Mutating a nanobody against the phosphocarrier protein HPr

The nanobody covers a mostly helical surface of HPr from Bacillota, where an arginine and a lysine stand beside a hydrophobic patch. All structures and binding outcomes described here come from computation, not measurement.

Target sequence: MIEKKFVLETEEGLHARPASMLAKATMKYKCNIKLYKGSDKTNVYQPKSILSLMSVGAGKGELLTFVTDGDDEGEAMASIAGLFTSNFKG

Starting nanobody: EVQLVESGGGLVQPGGSLRLSCTTSTSGSIIFYVGWYRQAPGKQRELVASIFSDGEIDYADSMKGRFTISRDNARNTVFLEMNNLTTEDTAVYYCNADAESPDSLFQSYWGQGTQVTVSS

Modelled complex:
Amino acid sequence: MIEKKFVLETEEGLHARPASMLAKATMKYKCNIKLYKGSDKTNVYQPKSILSLMSVGAGKGELLTFVTDGDDEGEAMASIAGLFTSNFKG
Amino acid sequence: EVQLVESGGGLVQPGGSLRLSCTTSTSGSIIFYVGWYRQAPGKQRELVASIFSDGEIDYADSMKGRFTISRDNARNTVFLEMNNLTTEDTAVYYCNADAESPDSLFQSYWGQGTQVTVSS
């Protein structure tokens, strides 16, 4: 199990384009992937679902916590980190 | 469910132009992304251009300035206009849509492809 936090820097927040990119990247992996808003684990979001990602309501500057758990958890987290590092630039 | 139909391919001379169409139909799904990809013989399928449901557009670096993606919502159609074509653009062009419904996760849908041949 891997847990990492990222700051969302997109001007549009977690809208259709970043959400689509994140879902497309995470769907390649078999591990379980969860998203939380900051450190608040009351609501669990599904990074493999565009609708779930858009329901987060995250804006620029939001801290997002990802958890990957399974055989390919390392590769999944690396892909997620890459998107944030590039600021979802295509 | 999403179904995609590509059209507009054909034979064109170098320097010529083509307009590809991808018409989508849905049953219970919401489309968030439509992309055009191409695959030349013996090569990997590569992204050409894409459009997201919020209207944002991406182009592959090698396609900048020659290809234009656009959308006609009234006809549920995404277009790829290809200008100044060269023999290196010869490939099967595929439409790809990413969609999901409230009851399912993300799914990726592909058309059967349309052949573009650039030859003198």

Numbering is sequential along each chain, and residues belong to the nanobody unless assigned to HPr. CDR2 lies against HPr A16, R17, S20 and M21, while CDR3 reaches HPr K24 and M27 and joins CDR1 at HPr I50 and L51. Each step mutates the baseline, the best design so far, and only improvements are carried forward.

The first step is D58R/D98R/S108T. D58 and D98 form salt bridges with HPr R17 and K24, respectively, and S108 grazes that lysine. The combination is predicted to be deleterious. No reliable binding arrangement emerges, plausibly because arginines now face positive charges, though the individual effects cannot be separated.

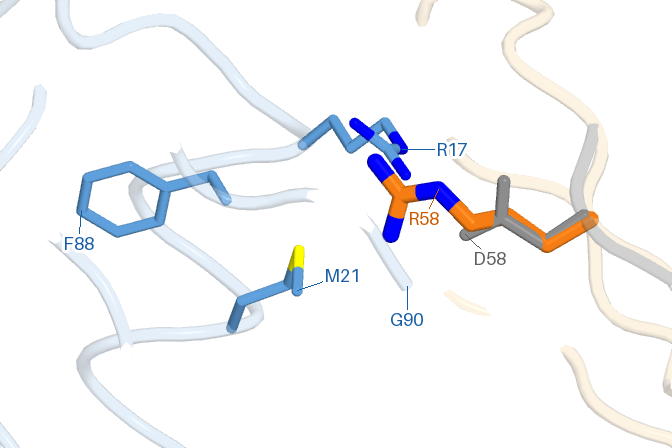
D58R overlaid on the baseline pose near HPr R17 and M21, with the old side chain gray, the new one orange and target residues blue. Only one of the repeated predictions is pictured each time, with dashes for its possible hydrogen bonds; the text counts only contacts that most of the models share.

Step 2, D58E/D98N/E100N, alters both bridging aspartates and E100, which rests against HPr S49, I50 and L51, hydrogen bonding to the serine and to the backbone of the other two. The predicted effect is deleterious, and the complex cannot be modelled with confidence. Removing two negative charges and changing side-chain reach may disrupt these polar contacts.

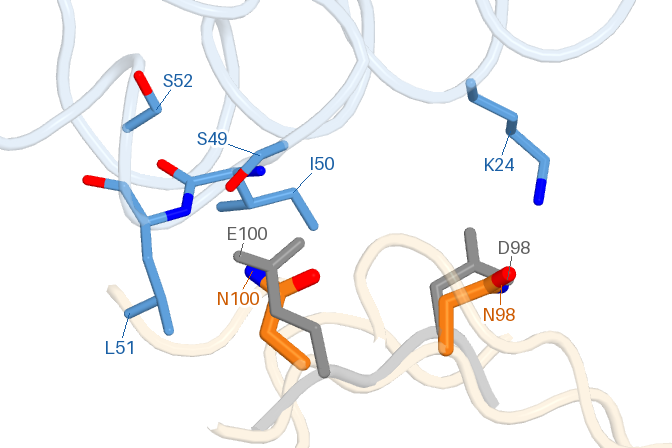
E100N and D98N overlaid on the baseline pose, with HPr K24, S49, I50 and L51.

Step 3 is F52Y/F106M/S108D. F52 lies against HPr R17, S20 and M21, F106 against HPr K24, M27 and I50, and S108 just reaches the lysine. This set is predicted to be strongly beneficial and becomes the baseline.

Y52 keeps the same partners. M106 keeps its own, adding HPr A23 and a backbone-to-backbone hydrogen bond with HPr K48, while D108 settles against HPr M27. Elsewhere, D98 gains packing with HPr K24 and L105 with HPr K48, although F32 loses HPr M54. A flexible methionine may let CDR3 seat more closely, but this step alone cannot apportion the credit.

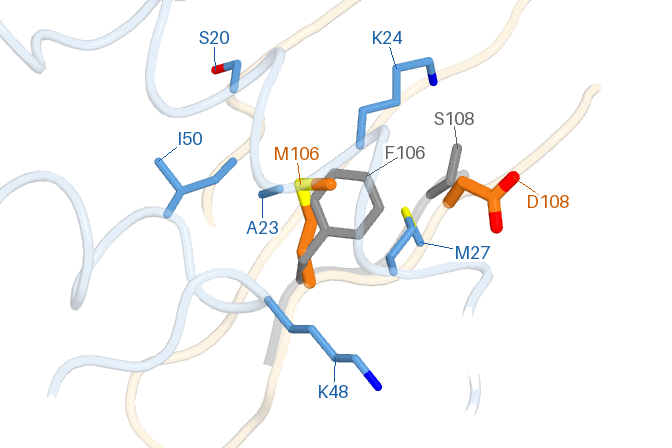
F106M and S108D with HPr A23, K24, M27, K48 and I50.

P102L, in step 4, replaces a CDR3 proline that only brushes HPr L51. It is predicted to be neutral and is not kept. The leucine finds no lasting partner, so its hydrophobic surface apparently goes unused.

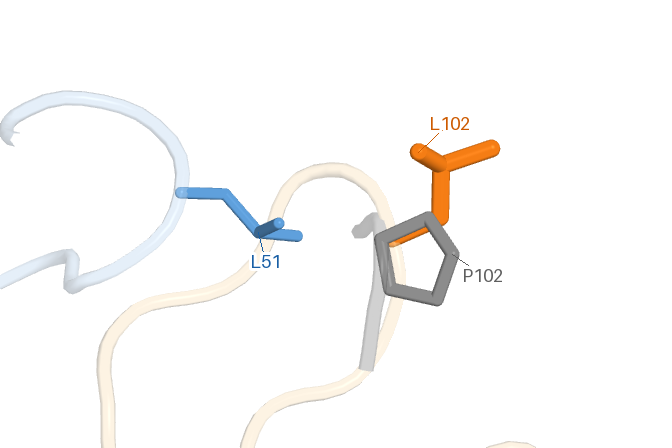
P102L beside HPr L51.

Step 5 combines F32S/Y33F/S101G. In CDR1, F32 covers HPr I50 and L51 and Y33 leans on HPr K24, while S101 in CDR3 skims HPr L51. The prediction is strongly deleterious, with no dependable placement of the nanobody. A small polar serine would cover the hydrophobic patch poorly, though the other mutations may contribute.

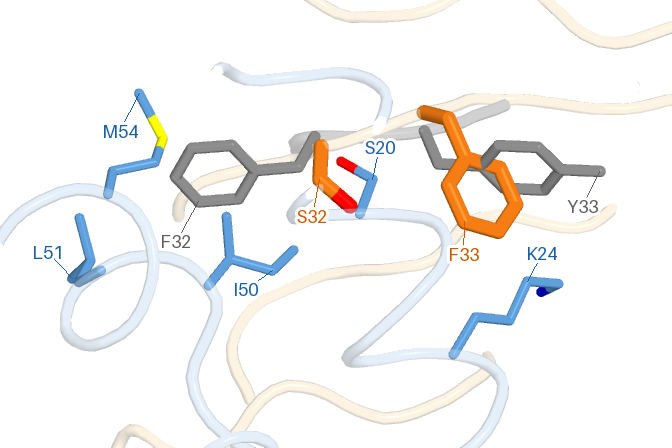
F32S and Y33F overlaid on the baseline pose, with HPr K24, I50 and L51.

In step 6, D54F changes a CDR2 aspartate that sits against HPr A16. The mutation is predicted to be strongly deleterious. Phenylalanine touches the same alanine, so the contacts do not explain the loss.

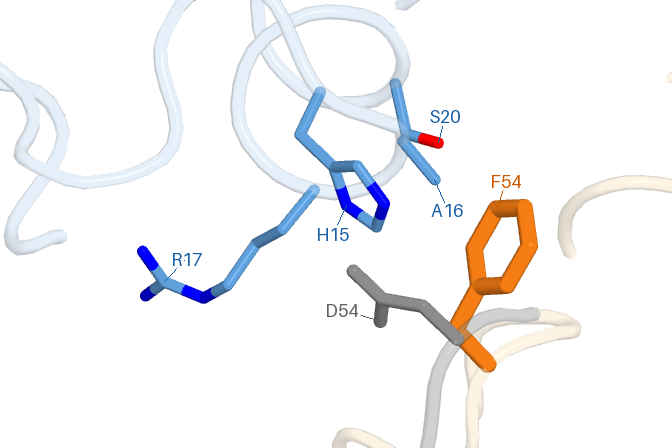
D54F with HPr H15, A16, R17 and S20.

Step 7, F32N/D54E/E100T, alters the ring on HPr I50 and L51, the aspartate on HPr A16 and the glutamate bonded to HPr S49 and the adjoining backbone. Together these are predicted to be strongly deleterious. The binding geometry is uncertain; asparagine may be too polar for the patch, and threonine too short for the hydrogen bonds.

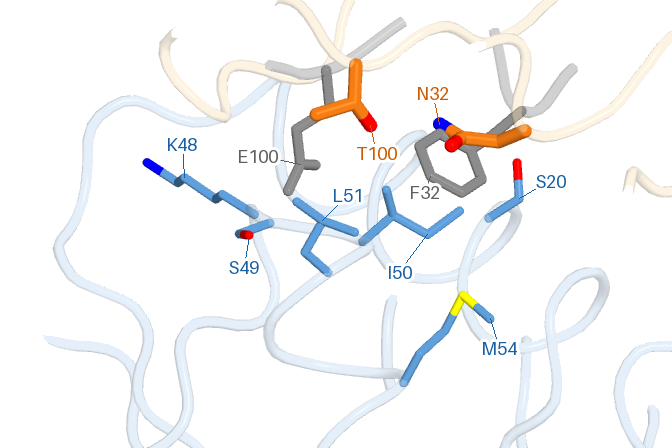
E100T and F32N with HPr S49, I50, L51 and M54.

Step 8 makes F32I alone, at the contact with HPr I50 and L51. Its predicted effect is strongly deleterious, and no trustworthy complex results. Since isoleucine is also hydrophobic, the site probably depends on the size or flat shape of the ring.

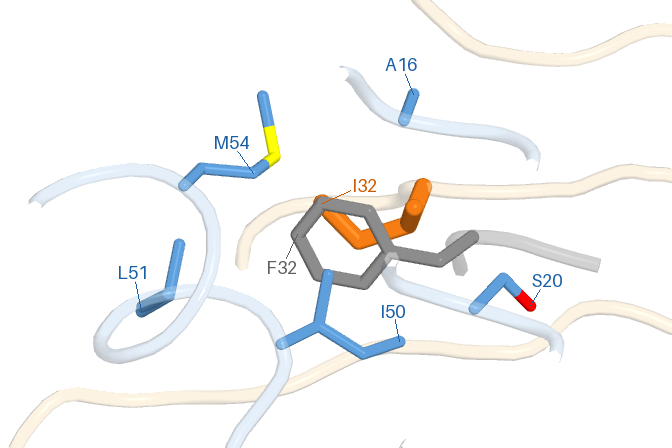
F32I with HPr I50, L51 and M54.

P102G, in step 9, removes the proline at the edge of HPr L51. The prediction is neutral, so proline stays. Glycine makes the same glancing contact, and together with P102L this suggests that the side chain here matters little.

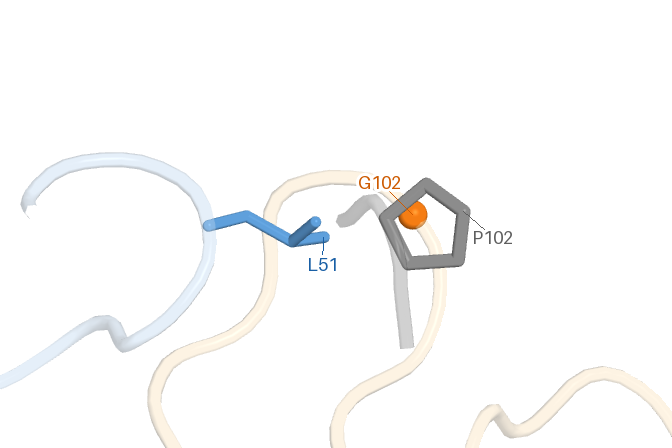
P102G beside HPr L51.

Step 10 introduces S53I at a CDR2 serine in marginal contact with HPr A16. It is predicted to be beneficial and joins the baseline. The isoleucine itself still scarcely meets the alanine, but E56 gains a hydrogen bond to HPr H15. The benefit may be indirect, with the branched side chain adjusting the shape of the loop.

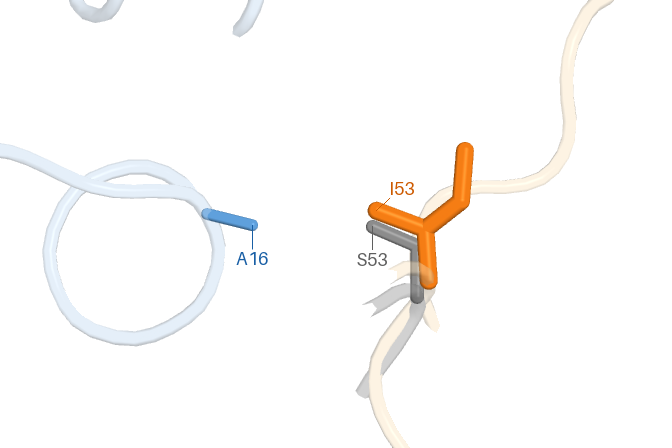
S53I beside HPr A16.

In step 11, Y52H replaces the tyrosine lying across HPr R17, S20 and M21. A strongly deleterious effect is predicted, and the nanobody has no well-defined position. The smaller, more polar ring probably covers this stretch of helix less well.

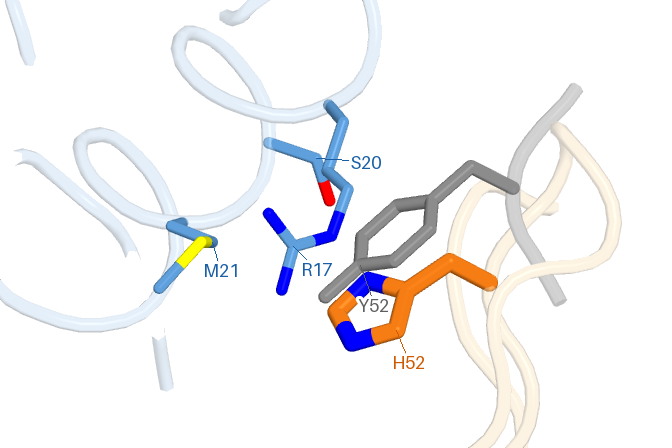
Y52H with HPr R17, S20 and M21.

Step 12 is Y33R/Y52F/D108S. Y33 contacts HPr K24, Y52 spans HPr R17, S20 and M21, and D108 meets HPr M27. The trio is predicted to be strongly deleterious. R33 puts a positive charge near HPr K24, F52 lacks the contact with HPr M21, and D54 leaves HPr A16. S108 retains HPr M27 and hydrogen bonds to the lysine, and F32 regains HPr M54, but repulsion and lost packing may outweigh these gains.

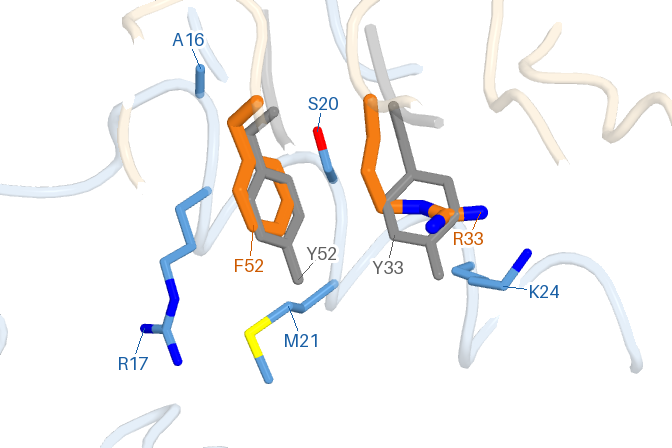
Y52F and Y33R with HPr R17, S20, M21 and K24.

D98L, in step 13, replaces the aspartate that packs against HPr K24 and forms a salt bridge with it. The predicted outcome is strongly deleterious. Leucine touches HPr I50 instead, while the lysine pairs with D108 and hydrogen bonds to Y33. E100 loses its packing against HPr I50, Y52 loses HPr M21, and E56 trades its bond with HPr H15 for a place near the like-charged HPr E12. The original bridge seems to hold the wider interface in register.

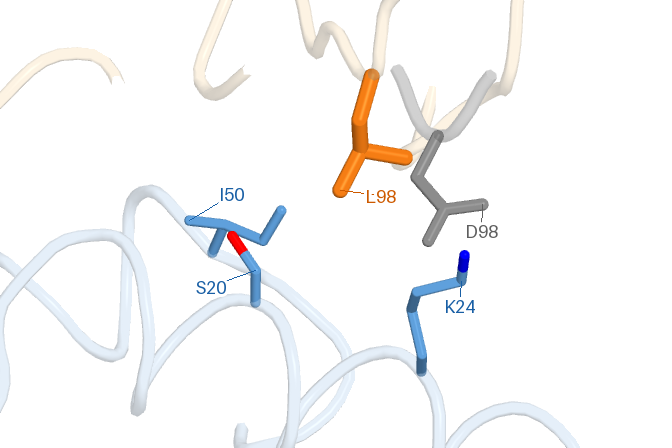
D98L with HPr S20, K24 and I50.

Step 14, D108N, turns the aspartate resting on HPr M27 into its amide. This is predicted to be strongly deleterious. Asparagine makes only faint contact with HPr K24 and M27. The two side chains are similar in size, so negative charge near the lysine probably matters, even without a direct salt bridge.

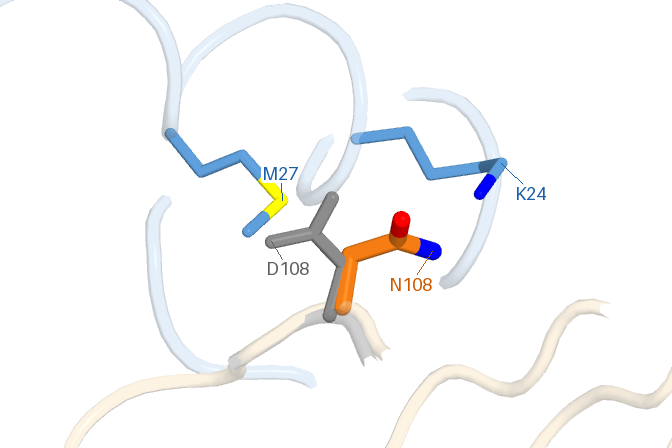
D108N with HPr K24 and M27.

In step 15, F32M/L105V/D108S changes the ring on HPr I50 and L51, the leucine on HPr K48 and the aspartate on HPr M27. The prediction is strongly deleterious. M32 and S108 keep those partners, but the shorter V105 has no stable contact. Packing is also lost between E100 and HPr I50 and between M106 and HPr K24, and E56 leaves HPr H15 to lie near HPr E12. Given step 14, the missing charge at 108 may be partly responsible.

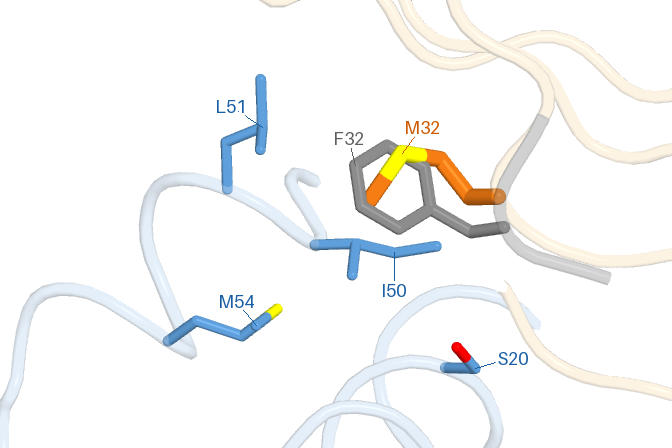
F32M with HPr I50, L51 and M54.

Step 16 makes the single reversion Y52F, over HPr R17, S20 and M21. It is predicted to be deleterious. Phenylalanine keeps the first two contacts but loses the methionine, suggesting that tyrosine contributes to the gain in step 3. F52 does reach HPr M21 in the starting design, so the hydroxyl may help position the ring in this particular context.

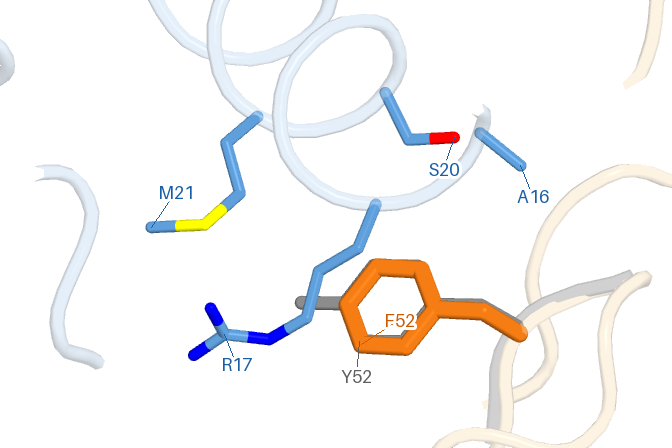
Y52F with HPr A16, R17, S20 and M21.

Step 17, Y52W/E100K/S101T, changes that same tyrosine, the glutamate bonded to HPr S49, I50 and L51, and a serine that now has no consistent partner. The set is predicted to be strongly deleterious and yields no convincing complex. Lysine cannot accept hydrogen bonds as glutamate does, and tryptophan may crowd the helix, but neither effect is isolated.

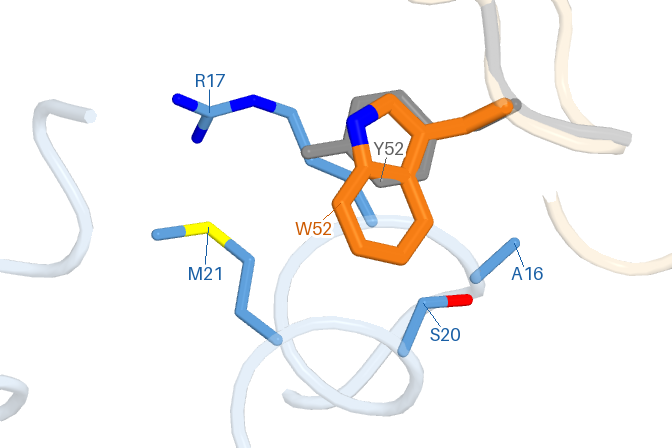
Y52W overlaid on the baseline pose, with HPr A16, R17, S20 and M21.

The best design is the baseline from step 10, carrying F52Y/S53I/F106M/S108D. It is predicted to be far better than the starting nanobody, with moderate confidence in the modelled interface.

Final nanobody: EVQLVESGGGLVQPGGSLRLSCTTSTSGSIIFYVGWYRQAPGKQRELVASIYIDGEIDYADSMKGRFTISRDNARNTVFLEMNNLTTEDTAVYYCNADAESPDSLMQDYWGQGTQVTVSS

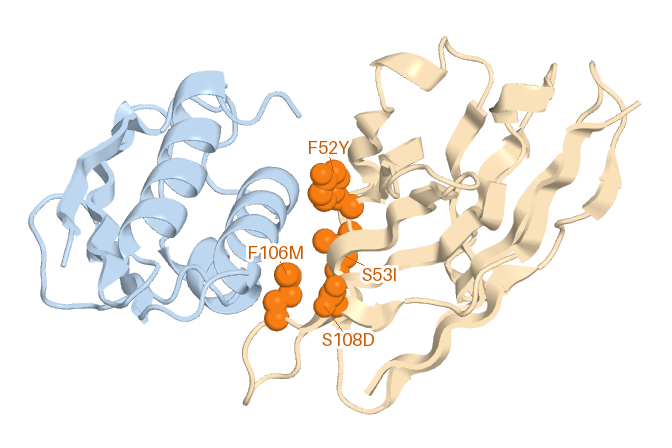
The whole final complex, with HPr pale blue, the nanobody pale orange and side chains that differ from the start as orange spheres.

Against this surface, the predictions favor aromatic packing combined with well-placed acids. Position 32 prefers phenylalanine over HPr I50 and L51, and position 52 tyrosine across HPr R17, S20 and M21. HPr K24 is best met by aspartate at 98, with packing from Y33, a hydrogen bond from N96 and a second aspartate nearby at 108. Isoleucine at 53 appears to help indirectly. The favored design also pairs D58 with HPr R17, bonds E100 to HPr S49 and the adjoining backbone, and sets L105 against HPr K48 and M106 between the helices, although these positions are changed only in combinations.

The predictions argue against positive charges facing HPr R17 or K24, neutralizing 98 or 108, giving up the ring at 32, and placing histidine at 52 or phenylalanine at 54. Position 102, at the rim, tolerates both leucine and glycine without predicted gain.